# Fitting a minibinder to a helical face of a family 2 glycosyltransferase

This site on a bacterial family 2 glycosyltransferase poses a mixed chemical problem. Its helices display aromatic and aliphatic side chains, while lysines and arginines line the border. A binder has to accommodate both, and any polar group it takes out of water needs a new partner.

Target sequence: MKLSVILPTYNEAENIVELINTIIRNIPSYWGHEIIVADDNSPDGTYLAVQDSFRDNEAIIPLLRTTERGLAKSIRAGIERARGDQILVMDTDFTHDPIEVPKMLHVGQVYDIVSASRFCQGGNMEDTRHYLASLVYNWMLRIILRTQIQDNLGGYYTISLQNLKRLPYDKIFYGYGEYFFRLLHYAQKNGMTLVEVPARYRFRRKGKSKSRFFKMLFSYLVAALALSYDRRNDSVCKST

Starting design, a 74-residue minibinder with three helices: SDYFDVSDKDLMWIIRFSFMVLDILKNPSEKKFDDLYDHAFDMVSEDGKYDPEYTEKTFDEVLDELRDLVKAMQ

This is the structural model for those sequences.
């Protein structure tokens, strides 16, 4: 079995080398691996840092992206380069802890999509106030989306490359974190099984502006409603 | 997921936002949507721009899409 780890990067030069090494240490030895760093042309030298630090390691694949910046577009580019049996997607700011990887791979032998979840039994976040805010907002999203799982924004998951190829990439991989619940929506429509494993999401090292956070809440709401409307239209009886 | 210091005021704001959205979904009206805009506008209008590190719509574009979707669901 070979695991392809997809790491979307923008301005992660200070973190990326340590993160890659930590991920490698947590991949069980009976898994082959590749780590694809899909960099959105970072001005801080993230791409060069990966290239230089892992020059002699062919399993580490730096991928420079010069067009159509975006988290979901970066993840798509990494997936299109991937040659592993299983895909793992995770954030590069250490909010996603690589210690969760072995159990995700174990459960992935039985389920089509394994999500490392903040909101299933045993899941949490180090930042308690962020946890509570995200819990309420994500509870609202679950009502709108009607997905099989509780954490619709975690974005820390495994899926087989074979199953991933069955999904409509153009309808999923755009924007930011909302791509994840688009992925879940279309996976459910394709009859894939979804499961959550408990995970502890770490503090993010850099803050962003409060206004940008709230803009994301609106953007995610629009995306969720669009999927809900699409689901309704698939089953709506037309006036005849 | 983005990080910022979440105050008790911010937490209550998010709770109110979430219930306003669910209320709109149950029984939509133009007044409820205008109230949602007003509730959110004070919080997001300080800059009016998205994070330039990732391609994303402007806040005004997001609000226009939300309005169009609410109208389509009526």
């Amino acid at each position: 079995m070979k695991l392809s780890v997809i790491l979307p990067t923008y301005n992660e030069a200070e973190n990326i080398v340590e993160l890659i090494n930590t991920i490698i240490r947590n991949i069980p030895s009976y898994w082959g691996h590749e780590i694809i760093v899909a960099d959105d042309n970072s001005p801080d030298g993230t791409y060069l840092a990966v290239q230089d630090s892992f020059r002699d390691n062919e399993a580490i694949i730096p991928l420079l992206r010069t067009t159509e910046r975006g988290l979901a577009k970066s993840i798509r580019a990494g997936i299109e380069r991937a040659r592993g049996d299983q895909i793992l997607v995770m954030d590069t700011d250490f909010t996603h802890d690589p210690i969760e990887v072995p159990k995700m791979l174990h459960v992935g032998q039985v389920y089509d999509i394994v999500s490392a979840s903040r909101f299933c039994q045993g899941g949490n976040m180090e930042d308690t106030r962020h946890y509570l805010a995200s819990l309420v907002y994500n509870w609202m999203l679950r009502i709108i989306l009607r997905t099989q799982i509780q954490d619709n924004l975690g974005g820390y998951y495994t899926i087989s490359l074979q199953n991933l190829k069955r999904l409509p990439y153009d309808k999923i991989f755009y924007g930011y974190g909302e791509y994840f619940f688009r992925l879940l929506h279309y996976a459910q429509k394709n009859g894939m099984t979804l499961v959550e494993v408990p995970a502890r999401y770490r503090f993010r090292r850099k803050g962003k502006s409060k206004s940008r956070f709230f803009k994301m809440l609106f953007s995610y709401l629009v995306a969720a409603l669009a999927l809900s409307y699409d689901r309704r239209n698939d089953s709506v009886c037309k006036s005849t | 997921s983005d990080y910022f210091d979440v105050s008790d005021k911010d937490l209550m704001w998010i709770i109110r936002f979430s219930f306003m959205v669910l209320d709109i979904l149950k029984n939509p009206s133009e007044k409820k949507f205008d109230d949602l805009y007003d509730h959110a506008f004070d919080m997001v209008s300080e800059d009016g721009k998205y994070d330039p590190e990732y391609t994303e719509k402007t806040f005004d574009e997001v609000l226009d899409e939300l309005r169009d979707l609410v109208k389509a669901m009526q």

Every structure here, and every gain, loss or tie, is a computational estimate and has not been measured. Each design is made from the incumbent, meaning the best design so far, and is compared with it.

## The N-terminal loop and the middle of the helical face

D2L replaces an aspartate in the binder's N-terminal loop that forms salt bridges with the target's Arg204 and Lys208, makes a backbone hydrogen bond to His130, and touches Phe213 and Met216. The predicted effect on binding is neutral. The leucine trades those contacts for one with the target's Arg212, which suggests that the salt bridges contribute little overall. The starting design remains the incumbent.

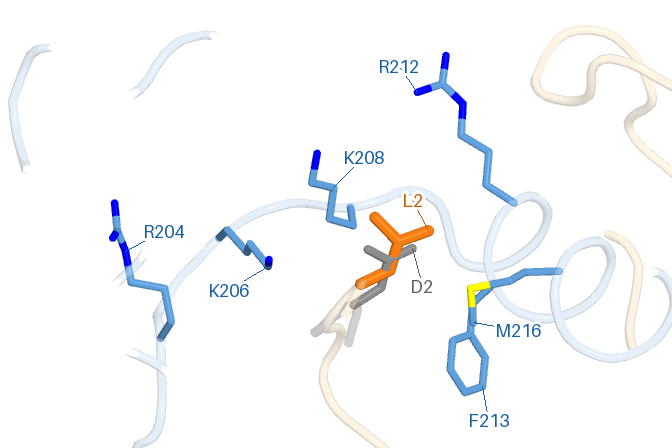
D2L, with the old side chain in gray, the new one in orange, and target residues including Arg204, Lys208 and Arg212 in blue. These views use one predicted model apiece and draw its polar contacts as dashes; a bond that most other predictions lack is treated as absent in the text.

A40M lengthens an alanine in binder helix 2 that rests against the target's Phe218. This mutation is predicted to favor binding by a large margin, and the design becomes the incumbent. Methionine meets the same ring, and its flexible, nonpolar chain probably covers it more fully. The pose also shifts, bringing binder Thr58, Val62 and Glu65 against target Phe218, Val222 and Leu225, respectively, so some of the benefit may be indirect.

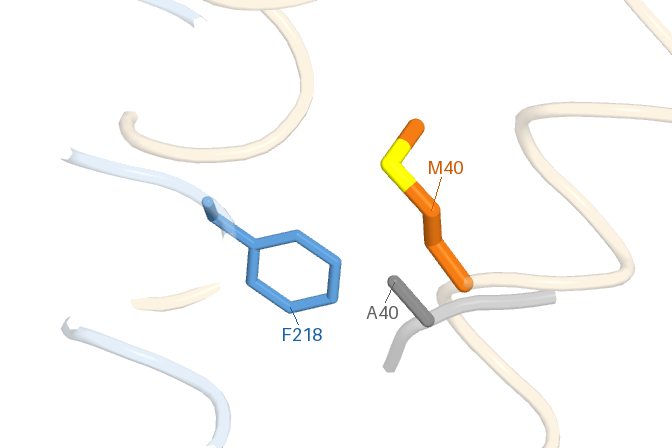
A40M beside the target's Phe218.

Y3E, V62L and L66I come together. The binder's loop tyrosine only grazes target Gly207 and Lys208, while in helix 3 the valine touches target Val222 and the leucine touches Leu225. For this combination, modelled binding worsens, and the incumbent stays. In a shifted pose, the glutamate meets target His130, the new leucine meets Phe218 and Ser219, and the isoleucine meets Phe218, Leu221, Val222 and Leu225. Binder Thr58 loses target Phe218. Helix 3 may sit less comfortably, but no single mutation can be blamed.

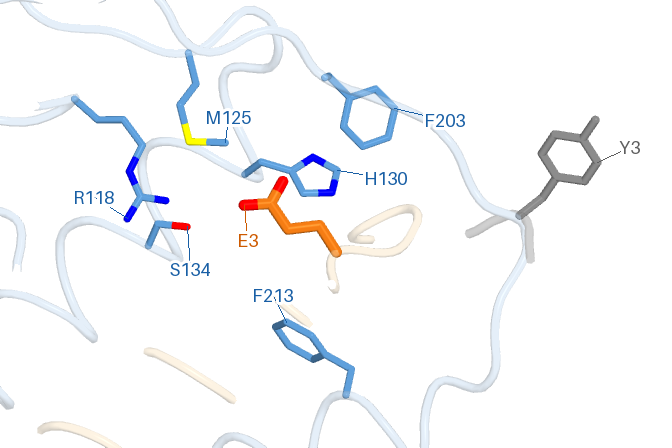
Y3E, with the old binder overlaid on the new pose, near target Met125, His130 and Phe203.

M40R puts a charge in place of the binder methionine lying on target Phe218. The calculation indicates that it hurts binding badly, so methionine is kept. Arginine finds no stable contact with the target, and binder Phe19 and Leu22 both lose target Trp139. Taken with alanine and methionine, this suggests that length helps at position 40 when the side chain is nonpolar enough to be buried against the ring.

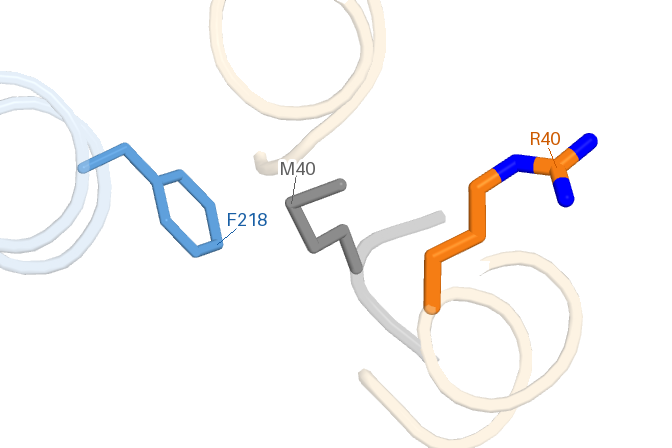
M40R with the target's Phe218.

## The flanks of helices 1 and 3

E65L removes a charge from binder helix 3, where the glutamate lies against target Leu225 and Ala226. With this mutation, the design is predicted to rank alongside the incumbent, which is retained. Leucine keeps both contacts and adds target Val222, but binder Val62 loses that same residue. The packing may simply pass from one side chain to another.

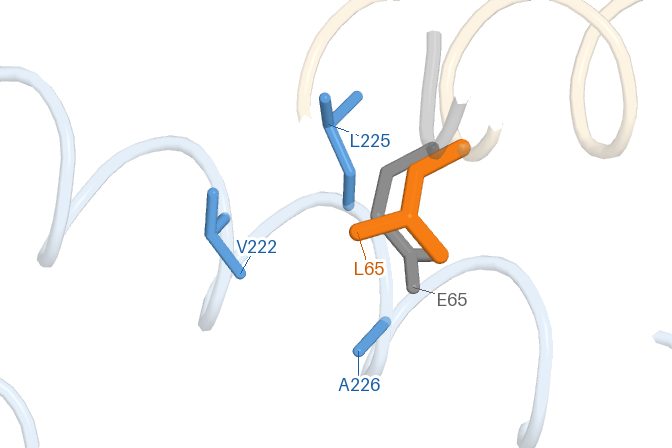
E65L among target Val222, Leu225 and Ala226.

L25T changes a leucine in binder helix 1 that contacts target Ile144. The computed effect is unfavorable, and leucine stays. Threonine only brushes target Leu225, and binder Asp68 comes away from target Tyr229. A shorter, more polar side chain probably cannot cover this aliphatic patch.

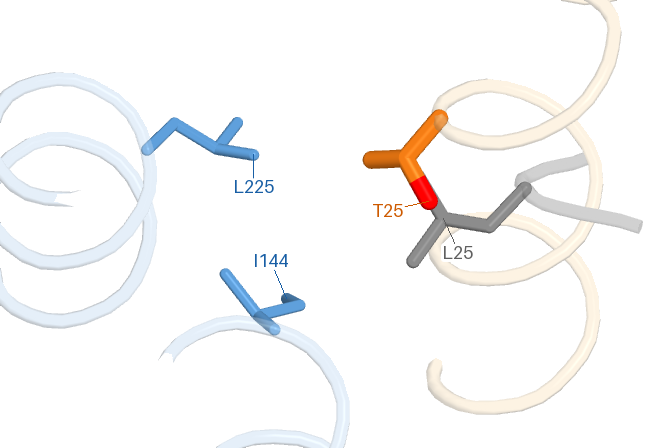
L25T with target Ile144 and Leu225.

S18V replaces a serine in binder helix 1 that faces target Val136 and Met140. Its influence on predicted binding is neutral, so it is not carried forward. Valine keeps both neighbors and adds target Trp139, while binder Ile14 loses target Ala133. There seems to be room for either small side chain, with no clear reward for removing the hydroxyl.

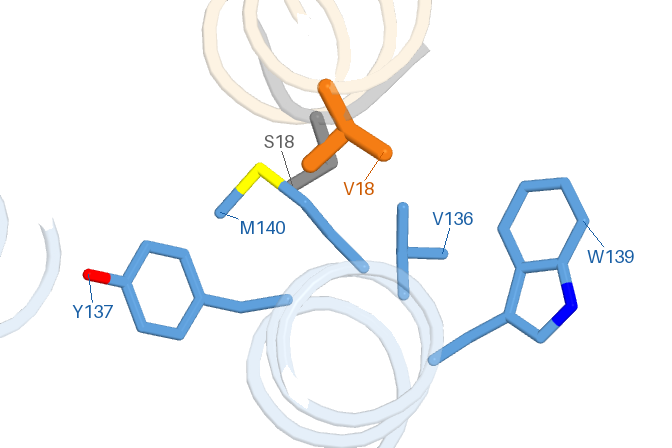
S18V near target Val136, Trp139 and Met140.

L11D puts an acid early in binder helix 1, where the leucine touches target Ala133. Here modelled binding holds, and the incumbent is unchanged. Aspartate still reaches Ala133 and also forms a hydrogen bond with target His130. That polar partner plausibly makes up for the loss of nonpolar surface.

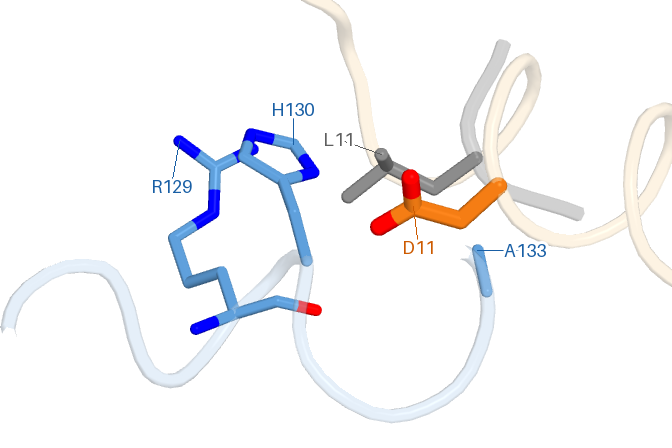
L11D beside target Arg129, His130 and Ala133.

D5I, L11S and L22W are combined in one design. The binder's loop aspartate has no lasting target contact, its Leu11 touches target Ala133, and its Leu22 sits against target Trp139, Met140 and Ile143. Evaluated together, they are predicted to hurt binding severely, and none is kept. Isoleucine remains unengaged, serine only skims target Arg129, His130 and Ala133, and tryptophan keeps Trp139 and Ile143 but loses Met140. The pose shifts, separating binder Trp13 from target Phe218. The bulky new ring may be a poor fit, though its effect cannot be separated from the other mutations.

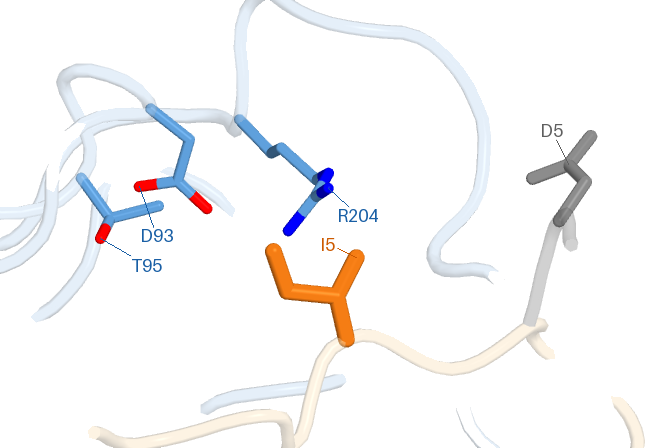
D5I, with the old binder overlaid on the new pose, and target Asp93, Thr95 and Arg204.

Y54K replaces a tyrosine in binder helix 3 that leans on target Lys215. The design is expected to bind about as well as the incumbent and does not displace it. The new lysine makes no persistent contact, while binder Tyr3 gains target Asp127, His130 and Arg204. Either the original contact is worth little or the loop compensates.

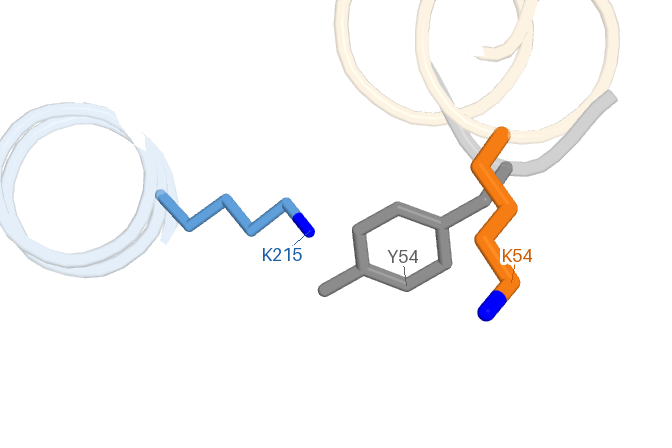
Y54K with the target's Lys215.

## Where the loop meets helix 1

F4Y adds a hydroxyl to a binder loop residue that contacts target Lys208, Ser209, Lys210 and Phe213 and shares a backbone hydrogen bond with Lys208. The prediction shows no real effect, and phenylalanine stays. Tyrosine retains only the packing against Lys208 and Phe213. The contacts do not explain why those losses cost so little.

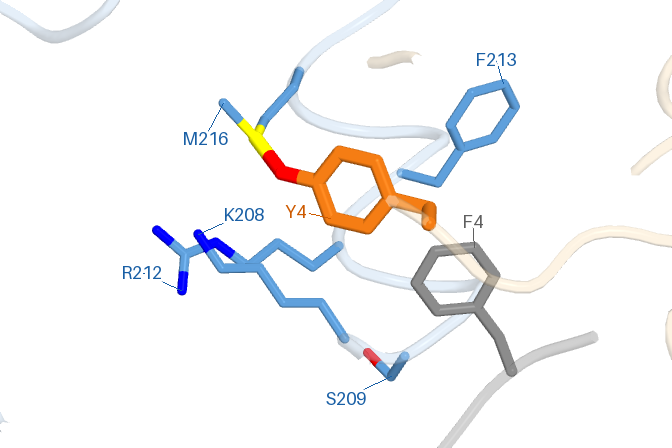
F4Y, with the old binder overlaid on the new pose, near target Lys208, Ser209 and Phe213.

I15V trims an isoleucine in binder helix 1 that touches target Leu132 and Val136. The mutation has a neutral influence on computed binding and is not adopted. Valine loses Leu132 but holds Val136, so the smaller branched side chain apparently suffices.

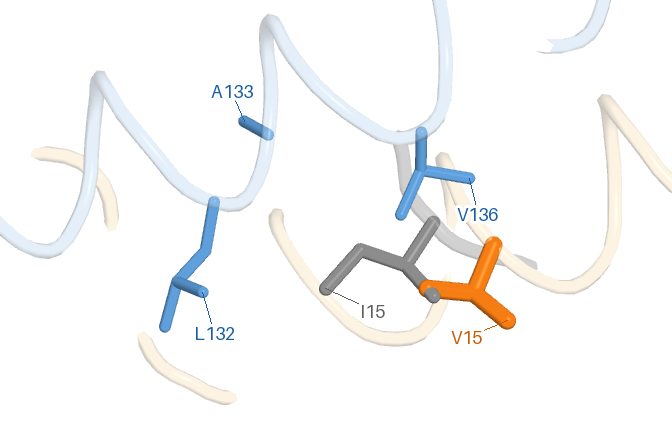
I15V alongside target Leu132, Ala133 and Val136.

V6M lengthens a binder loop residue that rests on target His130 and makes a backbone hydrogen bond to Arg129. In this case predicted binding improves, and the design becomes the incumbent, carrying both A40M and V6M. Methionine preserves those interactions and adds packing against target Arg129, Ala133 and Phe213. Its reach probably lets it bridge two target helices in a way that valine cannot.

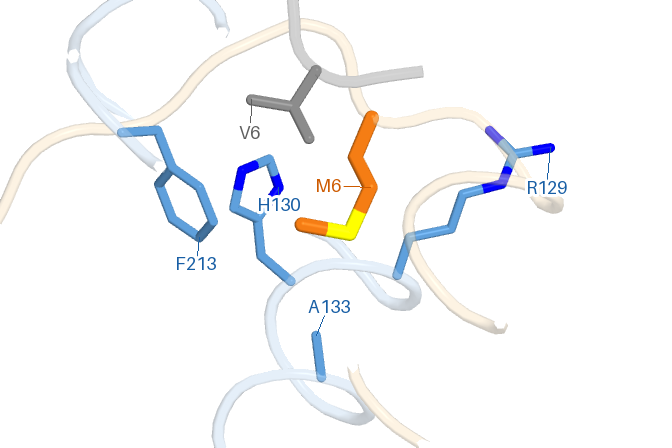
V6M among target Arg129, His130, Ala133 and Phe213.

## Helix 3 and the loop at the basic border

T55D introduces an acid into binder helix 3 at a threonine that has no regular contact with the target. The evaluation predicts that it hurts binding, so the incumbent stands. Aspartate forms a salt bridge with target Lys215, but binder Tyr54 loses that lysine, and binder Met43 and Phe17 lose target Phe218 and Leu217, respectively, while other contacts form. The ion pair may not repay the rearrangement and the cost of taking its charges out of water.

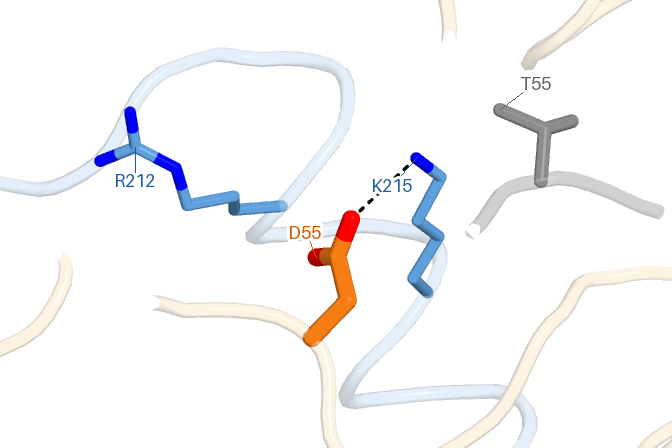
T55D, with the old binder overlaid on the new pose, and target Arg212 and Lys215.

Y3W enlarges the binder loop aromatic that now contacts target Met125, His130 and Phe203. In predicted binding, this design ranks level with the incumbent, which is kept. Tryptophan holds His130 and Phe203 and exchanges Met125 for target Phe213, apparently an even trade.

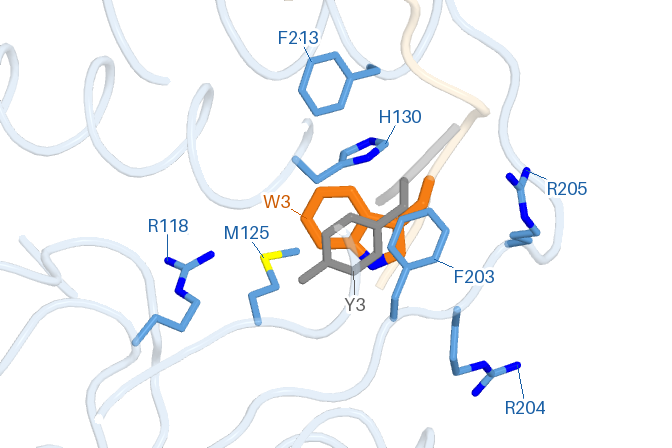
Y3W with target residues including Met125, His130, Phe203 and Phe213.

T55D, T58L and D68K all alter binder helix 3. In the incumbent, Thr55 has no settled partner, Thr58 touches target Phe218, and Asp68 touches target Tyr229. The computed effect of the set is favorable, and all three are carried forward. The new aspartate forms a salt bridge with target Lys215, the leucine lies against both Lys215 and Phe218, and the new lysine keeps the Tyr229 contact. Because T55D alone is unfavorable, the gain presumably depends on one or both of its companions. Better nonpolar cover from the leucine is a reasonable guess, but no design isolates it.

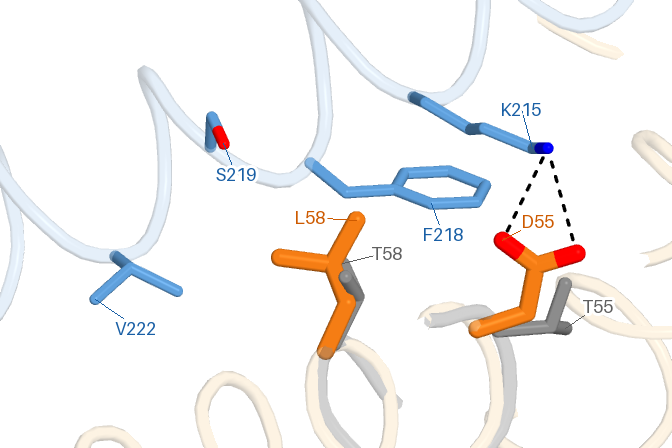
T58L and T55D near target Lys215, Phe218, Ser219 and Val222.

## The whole interface

The best design overall carries V6M, A40M, T55D, T58L and D68K. It ranks far above the start in predicted binding, and its interface is modelled with confidence.

Its sequence is: SDYFDMSDKDLMWIIRFSFMVLDILKNPSEKKFDDLYDHMFDMVSEDGKYDPEYDEKLFDEVLDELRKLVKAMQ

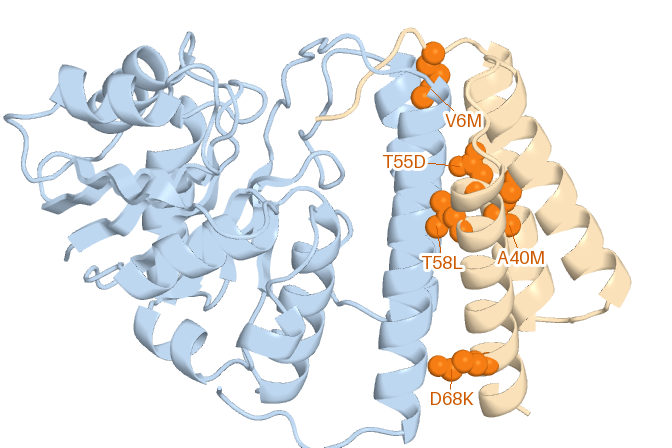
The final complex, with the target in pale blue, the binder in pale orange, and side chains that differ from the start as orange spheres.

The predictions favor generous nonpolar cover of the target's Phe218. Methionine at binder position 40 has the clearest support, and binder Met43, Val44, Leu58, Phe59 and Val62 gather around the same ring. In the loop, they favor methionine over valine at position 6, where it reaches target Arg129, His130 and Ala133. Helix 1 covers the target's hydrophobic stretch from Leu132 to Ile144, with leucine preferred to threonine at binder position 25.

At the border, binder Asp2, Asp5, Asp8, Asp10, Glu46 and Asp55 pair with target lysines and arginines, although a salt bridge alone is no guarantee of better predicted binding. Binder positions 2, 3, 4, 11, 15, 18, 54 and 65 each tolerate the single mutation tried there without a clear gain.

The predictions argue against arginine at position 40 and a short polar residue at 25. Less firmly, since the evidence comes from combined mutations, they caution against a bulky ring at 22 and against reshaping the aliphatic side chains at 62 and 66. They favor well-fitted nonpolar side chains across the target's helices, with charges kept near the edge.